# Shaping a minibinder against a DsrE family protein

The starting design is an 87-residue minibinder that rests mainly on its third helix against the target, a DsrE family protein from an unclassified Lebetimonas. All structures here are modelled, and every change in binding is a computer's estimate rather than a measurement.

Target sequence: MKQEKWVMQLLEPSHYVHLFNMLHANMEEVDIKVVVVGGAVLPAFAHGHLKEKIEEFAAKGVDFNFCINSMHLLGLDSKDLPEGTSIASEGGLQAINAYRKAGYTYFVVA

Starting binder: GFIELIKELKAMGLSKSQIREVTAAAKREAERAGNLRLALLIGYFSATVEEYFEYGVEEDPDESAFSERTRRRFERLILRAAERVAQ

Predicted starting complex, target first:
């Protein structure tokens, strides 16, 4: 049974590798939510290795949430959403705040 | 594509840390010019740089969201920044 709960904000596309390493190291012991905002949303919606890795972690139970406002700003279509992930329909900041109020410890991926 | 560009930067003698410096410098230039699409493409490239070095990924990601003009400006900007870093 997972004792710790984390909500992790991913803002920079270059930090996906660090995110994946943190997920790999902790997801068995920690309930982890990922909220993807800003420019980091873009590579997740394109075919490629990053999208495949996101789908892999999502299949293992990591909840990814993509900021609807960032998707709209970038012109991204929900049909390209990584499989098994969600849209933060009230926005990424609101999703992070809701998780914090629900007892999730907030980290920014760097 | 991105992988060919990374290999070209390596062929110029740039280390991993120097390639990170190249992407950072190019992104700052695109941002100062107010070119959001170009800055986004450089960020996208930087994600692939990290995957290349950490995981050995050699598959190009999809660039179809970007115009040919933006992709050409991206390549020129990266190579120009690479020449500066190499000096």
């Amino acid at each position: 049974m997972k004792q710790e709960k984390w909500v992790m904000q991913l803002l920079e596309p270059s930090h996906y590798v660090h995110l994946f390493n943190m997920l790999h190291a902790n997801m068995e012991e920690v309930d982890i939510k990922v909220v993807v905002v800003g420019g980091a949303v873009l590579p997740a919606f394109a075919h490629g290795h990053l999208k495949e890795k996101i789908e892999e972690f999502a299949a293992k139970g990591v909840d990814f949430n993509f900021c609807i406002n960032s998707m709209h700003l970038l012109g991204l279509d929900s049909k390209d959403l990584p499989e098994g992930t969600s849209i933060a329909s009230e926005g990424g900041l609101q999703a992070i705040n809701a998780y914090r109020k629900a007892g999730y410890t907030y980290f920014v991926v760097a | 594509g991105f992988i060919e560009l990374i290999k070209e930067l390596k062929a110029m003698g740039l280390s991993k840390s120097q390639i990170r410096e190249v992407t950072a410098a190019a992104k700052r230039e695109a941002e100062r010019a107010g070119n959001l699409r170009l800055a986004l493409l450089i960020g996208y490239f930087s994600a692939t740089v990290e995957e290349y070095f950490e995981y050995g990924v050699e598959e190009d990601p999809d660039e179809s969201a970007f115009s040919e003009r933006t992709r050409r400006r991206f390549e020129r900007l990266i190579l120009r920044a690479a020449e500066r870093v190499a000096q």

Along helix 3, the binder's L40, Y44 and A47 lie against target L74, P43 and P13, respectively. Binder E50 covers target S14 and V17, while E51 hydrogen-bonds to target H49 and also rests on target L50. Binder E54 and Y55 both meet target V17, with Y55 reaching H49 as well.

Beyond the helix, binder loop residues V57 and F66 contact target H49 and L42, respectively. From helix 2, the binder's K27 forms a salt bridge with target E12. Each design below carries a new binder mutation and is compared with the current lead, initially this starting design.

## Helix 3 and the loop that follows it

What happens when E58K reverses a charge in the loop?

Prediction: Computed binding is essentially unchanged, and the starting design remains the current lead. Neither glutamate nor lysine makes a lasting contact with the target, so the charge probably has no partner close enough to matter.

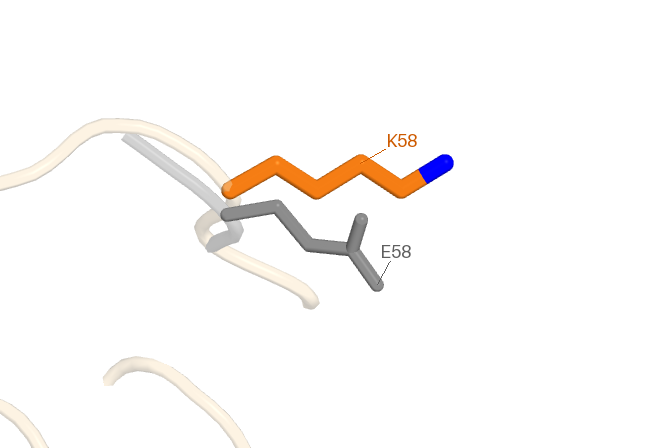
E58K, with the old side chain in gray and the new in orange; target residues, blue in these close-ups, are too distant to appear here. In every panel, a dashed line is a polar contact in that particular model; the description keeps to bonds found in a majority of the models.

Further along the loop, how does A65L fare?

Prediction: Computed binding goes up, and this design becomes the current lead. Alanine has no stable contact, whereas the longer leucine brushes target L42 and L76. Binder Y44 also picks up target A46. Extending a nonpolar side chain toward two leucines plausibly buries more hydrophobic surface, although the direct contact is light.

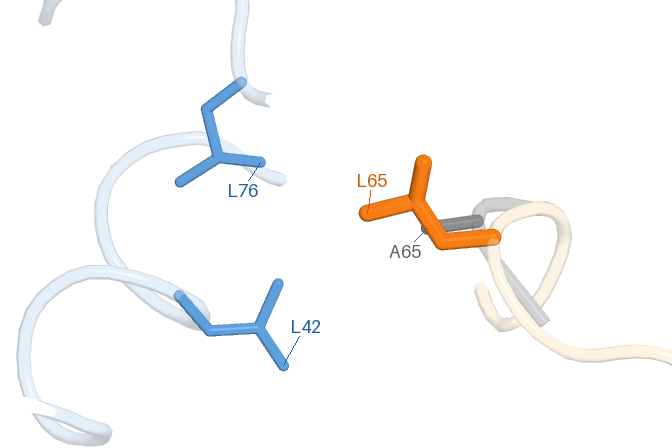
A65L beside target L42 and L76.

What does G43I do within helix 3?

Prediction: It brings a large predicted loss. Glycine just grazes target P13, and with isoleucine the model finds no reliable binding arrangement. There are no trustworthy new contacts to read, but a branched side chain may need more room than this spot offers.

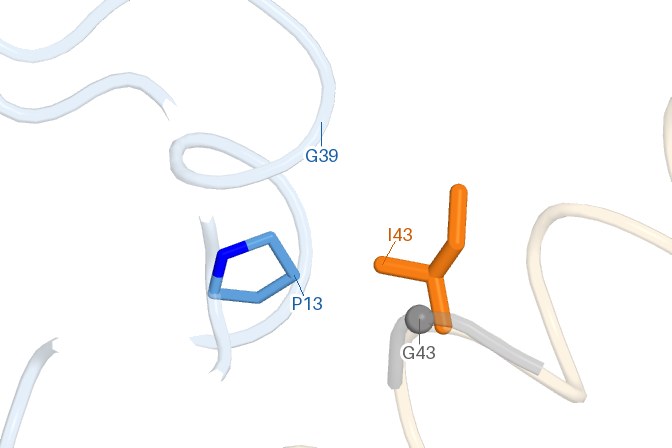
G43I with target P13 and G39.

Does it matter if V57Q makes a loop position polar?

Prediction: Computed binding holds about level, so valine stays. Glutamine lies against target H49 as valine does, and binder L65 settles more fully onto target L42 without a clear benefit. Contact with this histidine apparently does not require a purely hydrophobic side chain.

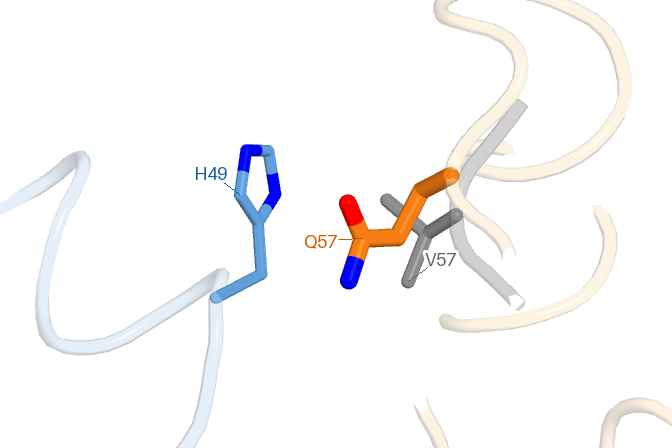
V57Q next to target H49.

Back on helix 3, what comes of exchanging one positive residue for another with R37K?

Prediction: The design comes out neither ahead nor behind. Arginine only skims target L74, and lysine keeps no regular contact at all. That glancing touch seems to contribute little, and the current lead is unchanged.

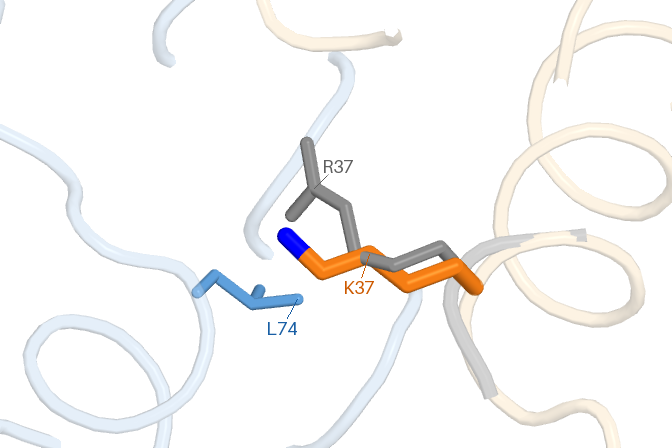
R37K near target L74.

Y44F removes a single hydroxyl group from helix 3, so what is the effect?

Prediction: Computed binding goes up sharply, and the current lead now carries A65L+Y44F. Phenylalanine covers the same target residues as tyrosine, P43 and A46, while binder Y55 gains a contact with target K53.

Proline and alanine offer a nonpolar surface, and burying a hydroxyl without a hydrogen-bond partner costs energy. Removing it may relieve that cost and let the helix settle. This is an inference, since the ring's unchanged partners do not themselves explain so large a predicted gain.

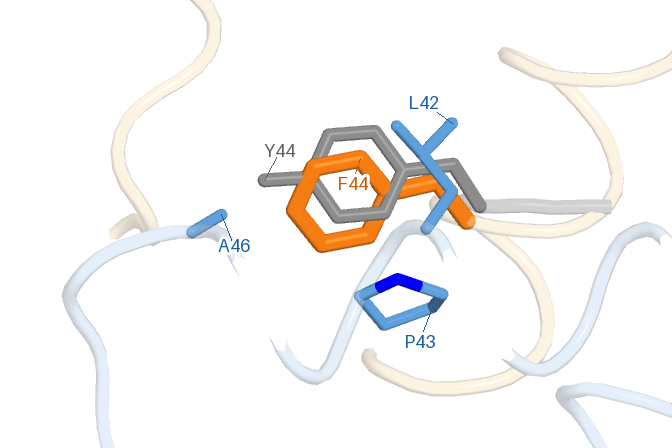
Y44F with target L42, P43 and A46.

One turn along the helix, how does A47E compare?

Prediction: It falls far behind in the prediction. Alanine's methyl group sits against target P13, but the glutamate design yields no dependable pose. A longer, charged side chain is probably hard to accommodate against the proline ring.

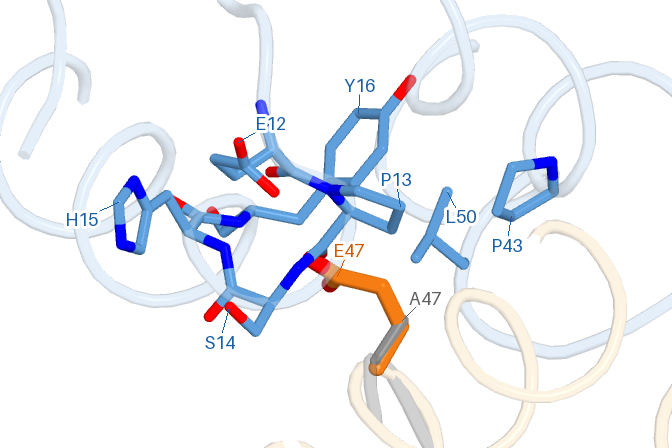
A47E laid onto the earlier design's pose, with target residues including E12, P13, Y16 and L50.

What does E58K do now that the binder carries A65L+Y44F?

Prediction: Once again, predicted affinity hardly moves, and the mutation is not kept. Both side chains still lack a settled contact with the target, which suggests that the loop tolerates either charge here.

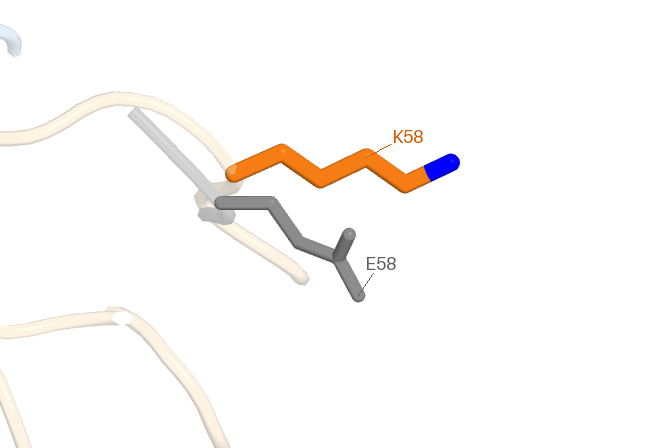
E58K in the A65L+Y44F binder, with no target residue near enough to draw.

Returning to binder position 43, what about G43E?

Prediction: Predicted affinity decreases, though less steeply than with isoleucine. Glutamate presses on target P13, which glycine only grazes, and binder L40 gains target L42. However, the new negative charge lies close to target E12. Repulsion may contribute, but the setback with uncharged isoleucine suggests that space is also limited. Added contacts do not guarantee a predicted gain.

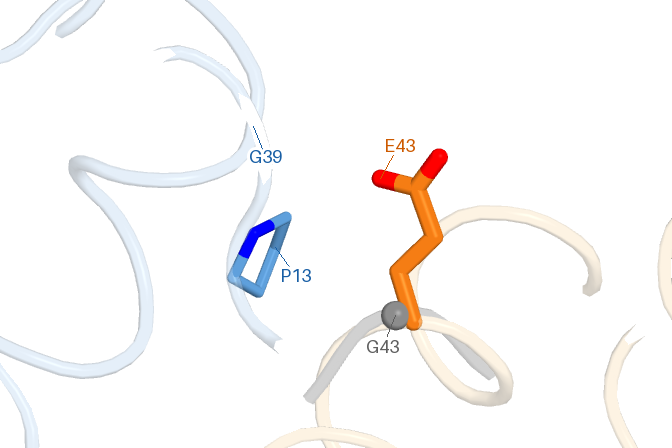
G43E with target P13 and G39.

## Helix 2

What follows when R28A trims a long, positive side chain?

Prediction: Computed binding stays much the same, and arginine is retained. Although this position is next in sequence to the binder's salt-bridging K27, neither arginine nor alanine engages the target consistently. Being beside an interface residue does not make a residue part of the interface.

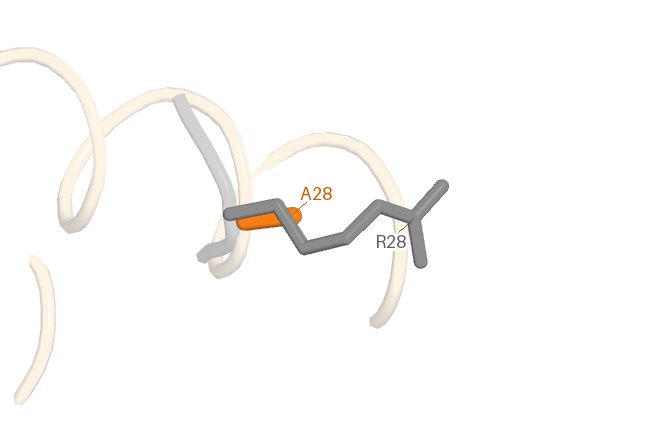
R28A, with no target residue close enough to show.

## The face of helix 3 toward target P13, V17 and H49

How does the binder respond to the shorter, uncharged side chain of E51S?

Prediction: There is no appreciable predicted gain or loss. In the current lead, glutamate rests on target H49 and L50, hydrogen-bonding to H49 and to the backbone of L50. Serine gives up those bonds and only lightly touches these residues and target V17. The bonds may do little more than repay the cost of taking glutamate out of water. The current lead stands.

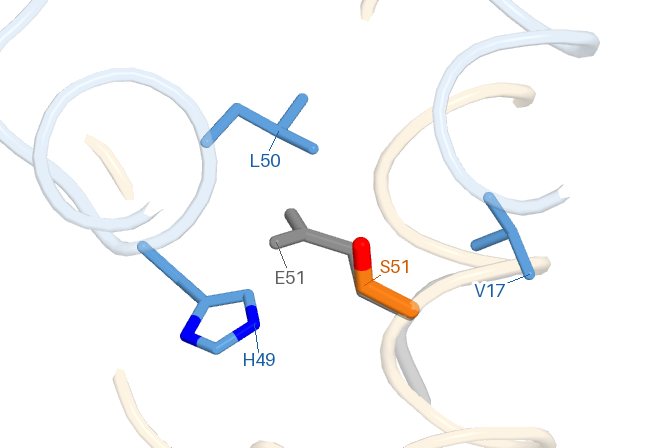
E51S with target V17, H49 and L50.

What if A47Y puts an aromatic ring on this face?

Prediction: Computed binding goes down steeply. In place of alanine's compact fit on target P13, there is no arrangement the model can place with confidence. Tyrosine is uncharged, so its resemblance to the glutamate result points toward size as a shared problem.

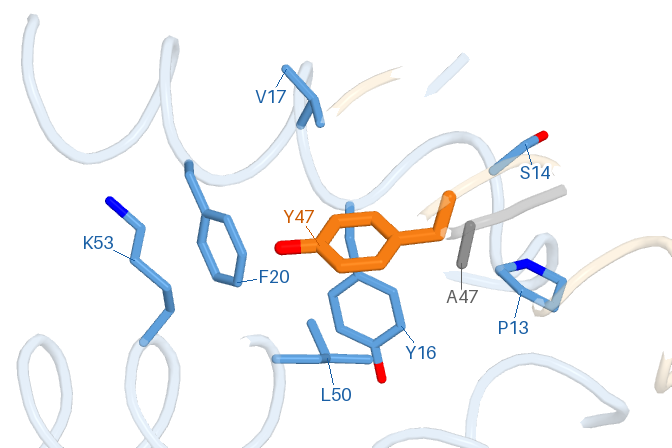
A47Y among target residues including P13, Y16, V17 and F20.

And what is the effect of reversing a charge with E51R?

Prediction: This design comes out far behind in the prediction. Glutamate's contacts with target H49 and L50 give way to an uncertain pose. Since serine is tolerated, losing the negative charge is unlikely to be the whole cause. Arginine's length, its positive charge or both may be unsuitable here.

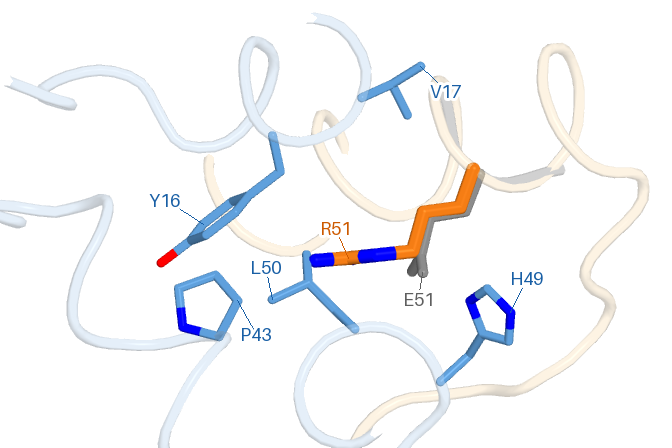
E51R laid onto the earlier design's pose, with target residues including V17, H49 and L50.

Suppose the acid is shortened by one carbon with E51D: what then?

Prediction: Predicted affinity is about even, and glutamate stays. Aspartate keeps the hydrogen bond to target H49 and still lies against H49 and L50, but lacks the bond to the L50 backbone. As with serine, that backbone bond appears dispensable.

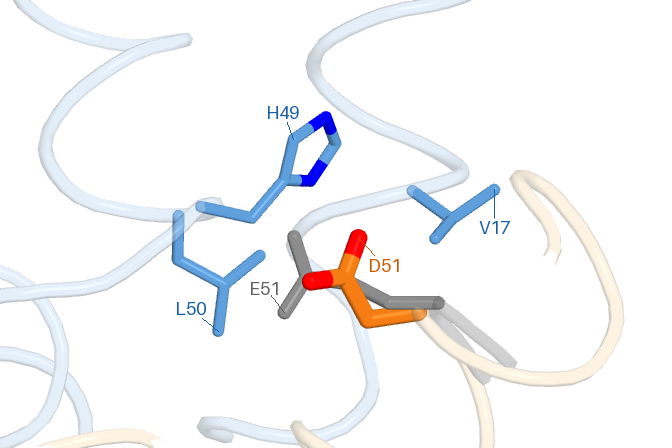
E51D with target V17, H49 and L50.

What does the same shortening do next door, in E50D?

Prediction: Predicted affinity decreases greatly. Glutamate spans target S14 and V17, whereas aspartate keeps only V17, and binder A47 loses its seat on target P13. New contacts from binder L40, F44 and L65, to target G39, L50 and L76 respectively, do not compensate. With the charge unchanged, reach is a likely factor, and aspartate's weaker preference for helices may add to it.

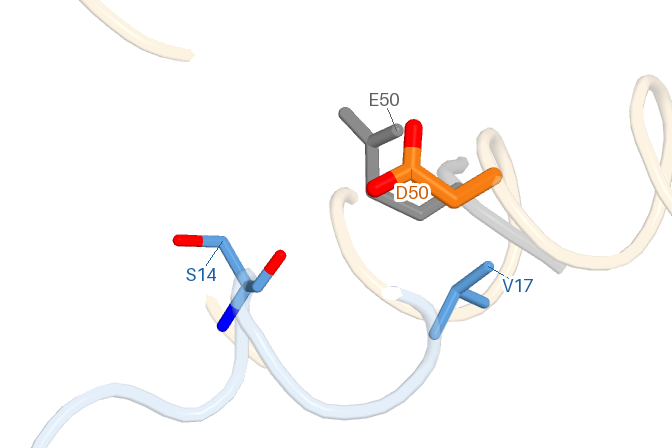
E50D with target S14 and V17.

How does S46V, a swap from polar to nonpolar, turn out?

Prediction: The result is a predicted loss. Serine lightly touches target P13 and S14. Valine leans more firmly on S14 alone, and binder L65 closes onto target L76. The contacts give no clear cause, though a branched, nonpolar group may be a poor neighbour for the target's serine.

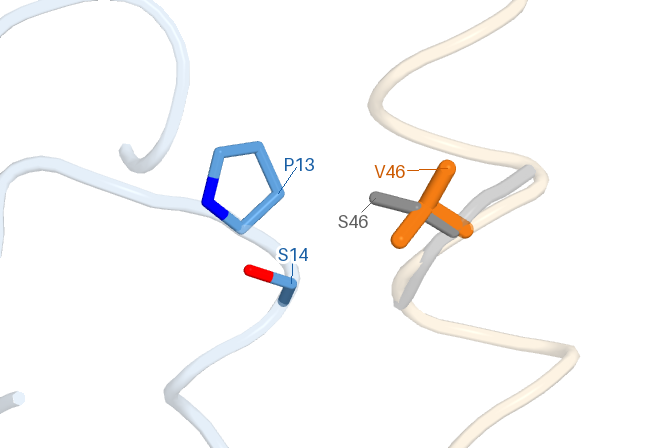
S46V with target P13 and S14.

What happens with a flexible hydrophobic side chain, as in A47L?

Prediction: Computed binding goes down a long way. Leucine keeps alanine's contact with target P13 and adds target Y16, P43 and L50. Meanwhile, binder E51 loses both its packing and its backbone hydrogen bond with target L50, and binder Y55 leaves target K53. Leucine seems to prop the helix away from the surface. All three replacements for alanine are larger and all fall far behind in the prediction, consistent with a tight space.

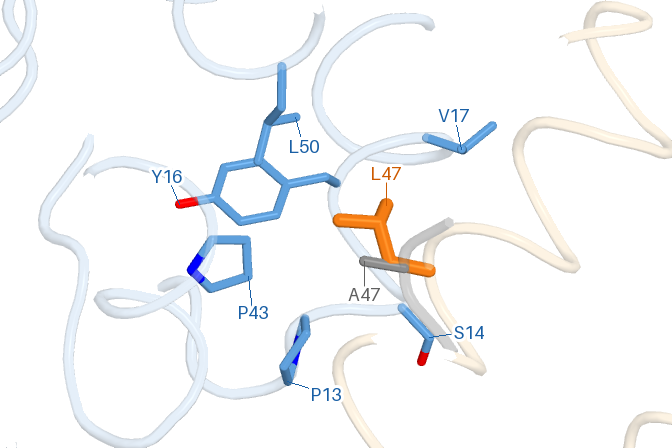
A47L among target residues including P13, Y16, P43 and L50.

## What this target asks of a binder

The best design overall is A65L+Y44F. It comes out far ahead of the start in the prediction, and its interface is modelled with confidence.

Final binder: GFIELIKELKAMGLSKSQIREVTAAAKREAERAGNLRLALLIGFFSATVEEYFEYGVEEDPDESLFSERTRRRFERLILRAAERVAQ

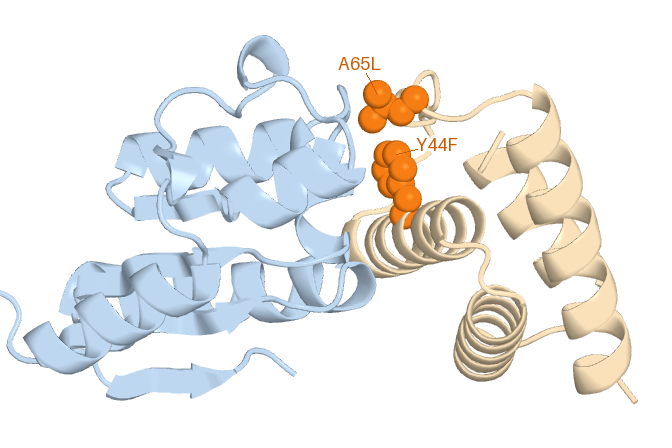
The final complex, with the target in pale blue, the binder in pale orange and the mutated side chains L65 and F44 as orange spheres.

The predictions favor a closely seated helix 3, with glycine at binder position 43, alanine at 47 and serine over valine at 46, all near target P13. They favor phenylalanine over tyrosine at 44, against target P43 and A46, and glutamate's reach at 50, across target S14 and V17. In the loop, they prefer leucine to alanine at 65, near the target's L42 and L76.

The final model also has binder K27 paired with target E12, L40 on target L74, F66 on target L42, E54 on target V17, and Y55 on target H49 and K53. A backbone hydrogen bond joins binder D62 to target H47. These binder positions are never mutated, so their preferences remain untested.

Binder position 51 accepts glutamate, aspartate or serine, and the substitutions tried at 28, 37, 57 and 58 make little predicted difference. The predictions argue against arginine at 51, a shorter acid at 50, a new negative charge beside target E12, and extra bulk where the helix passes over target P13.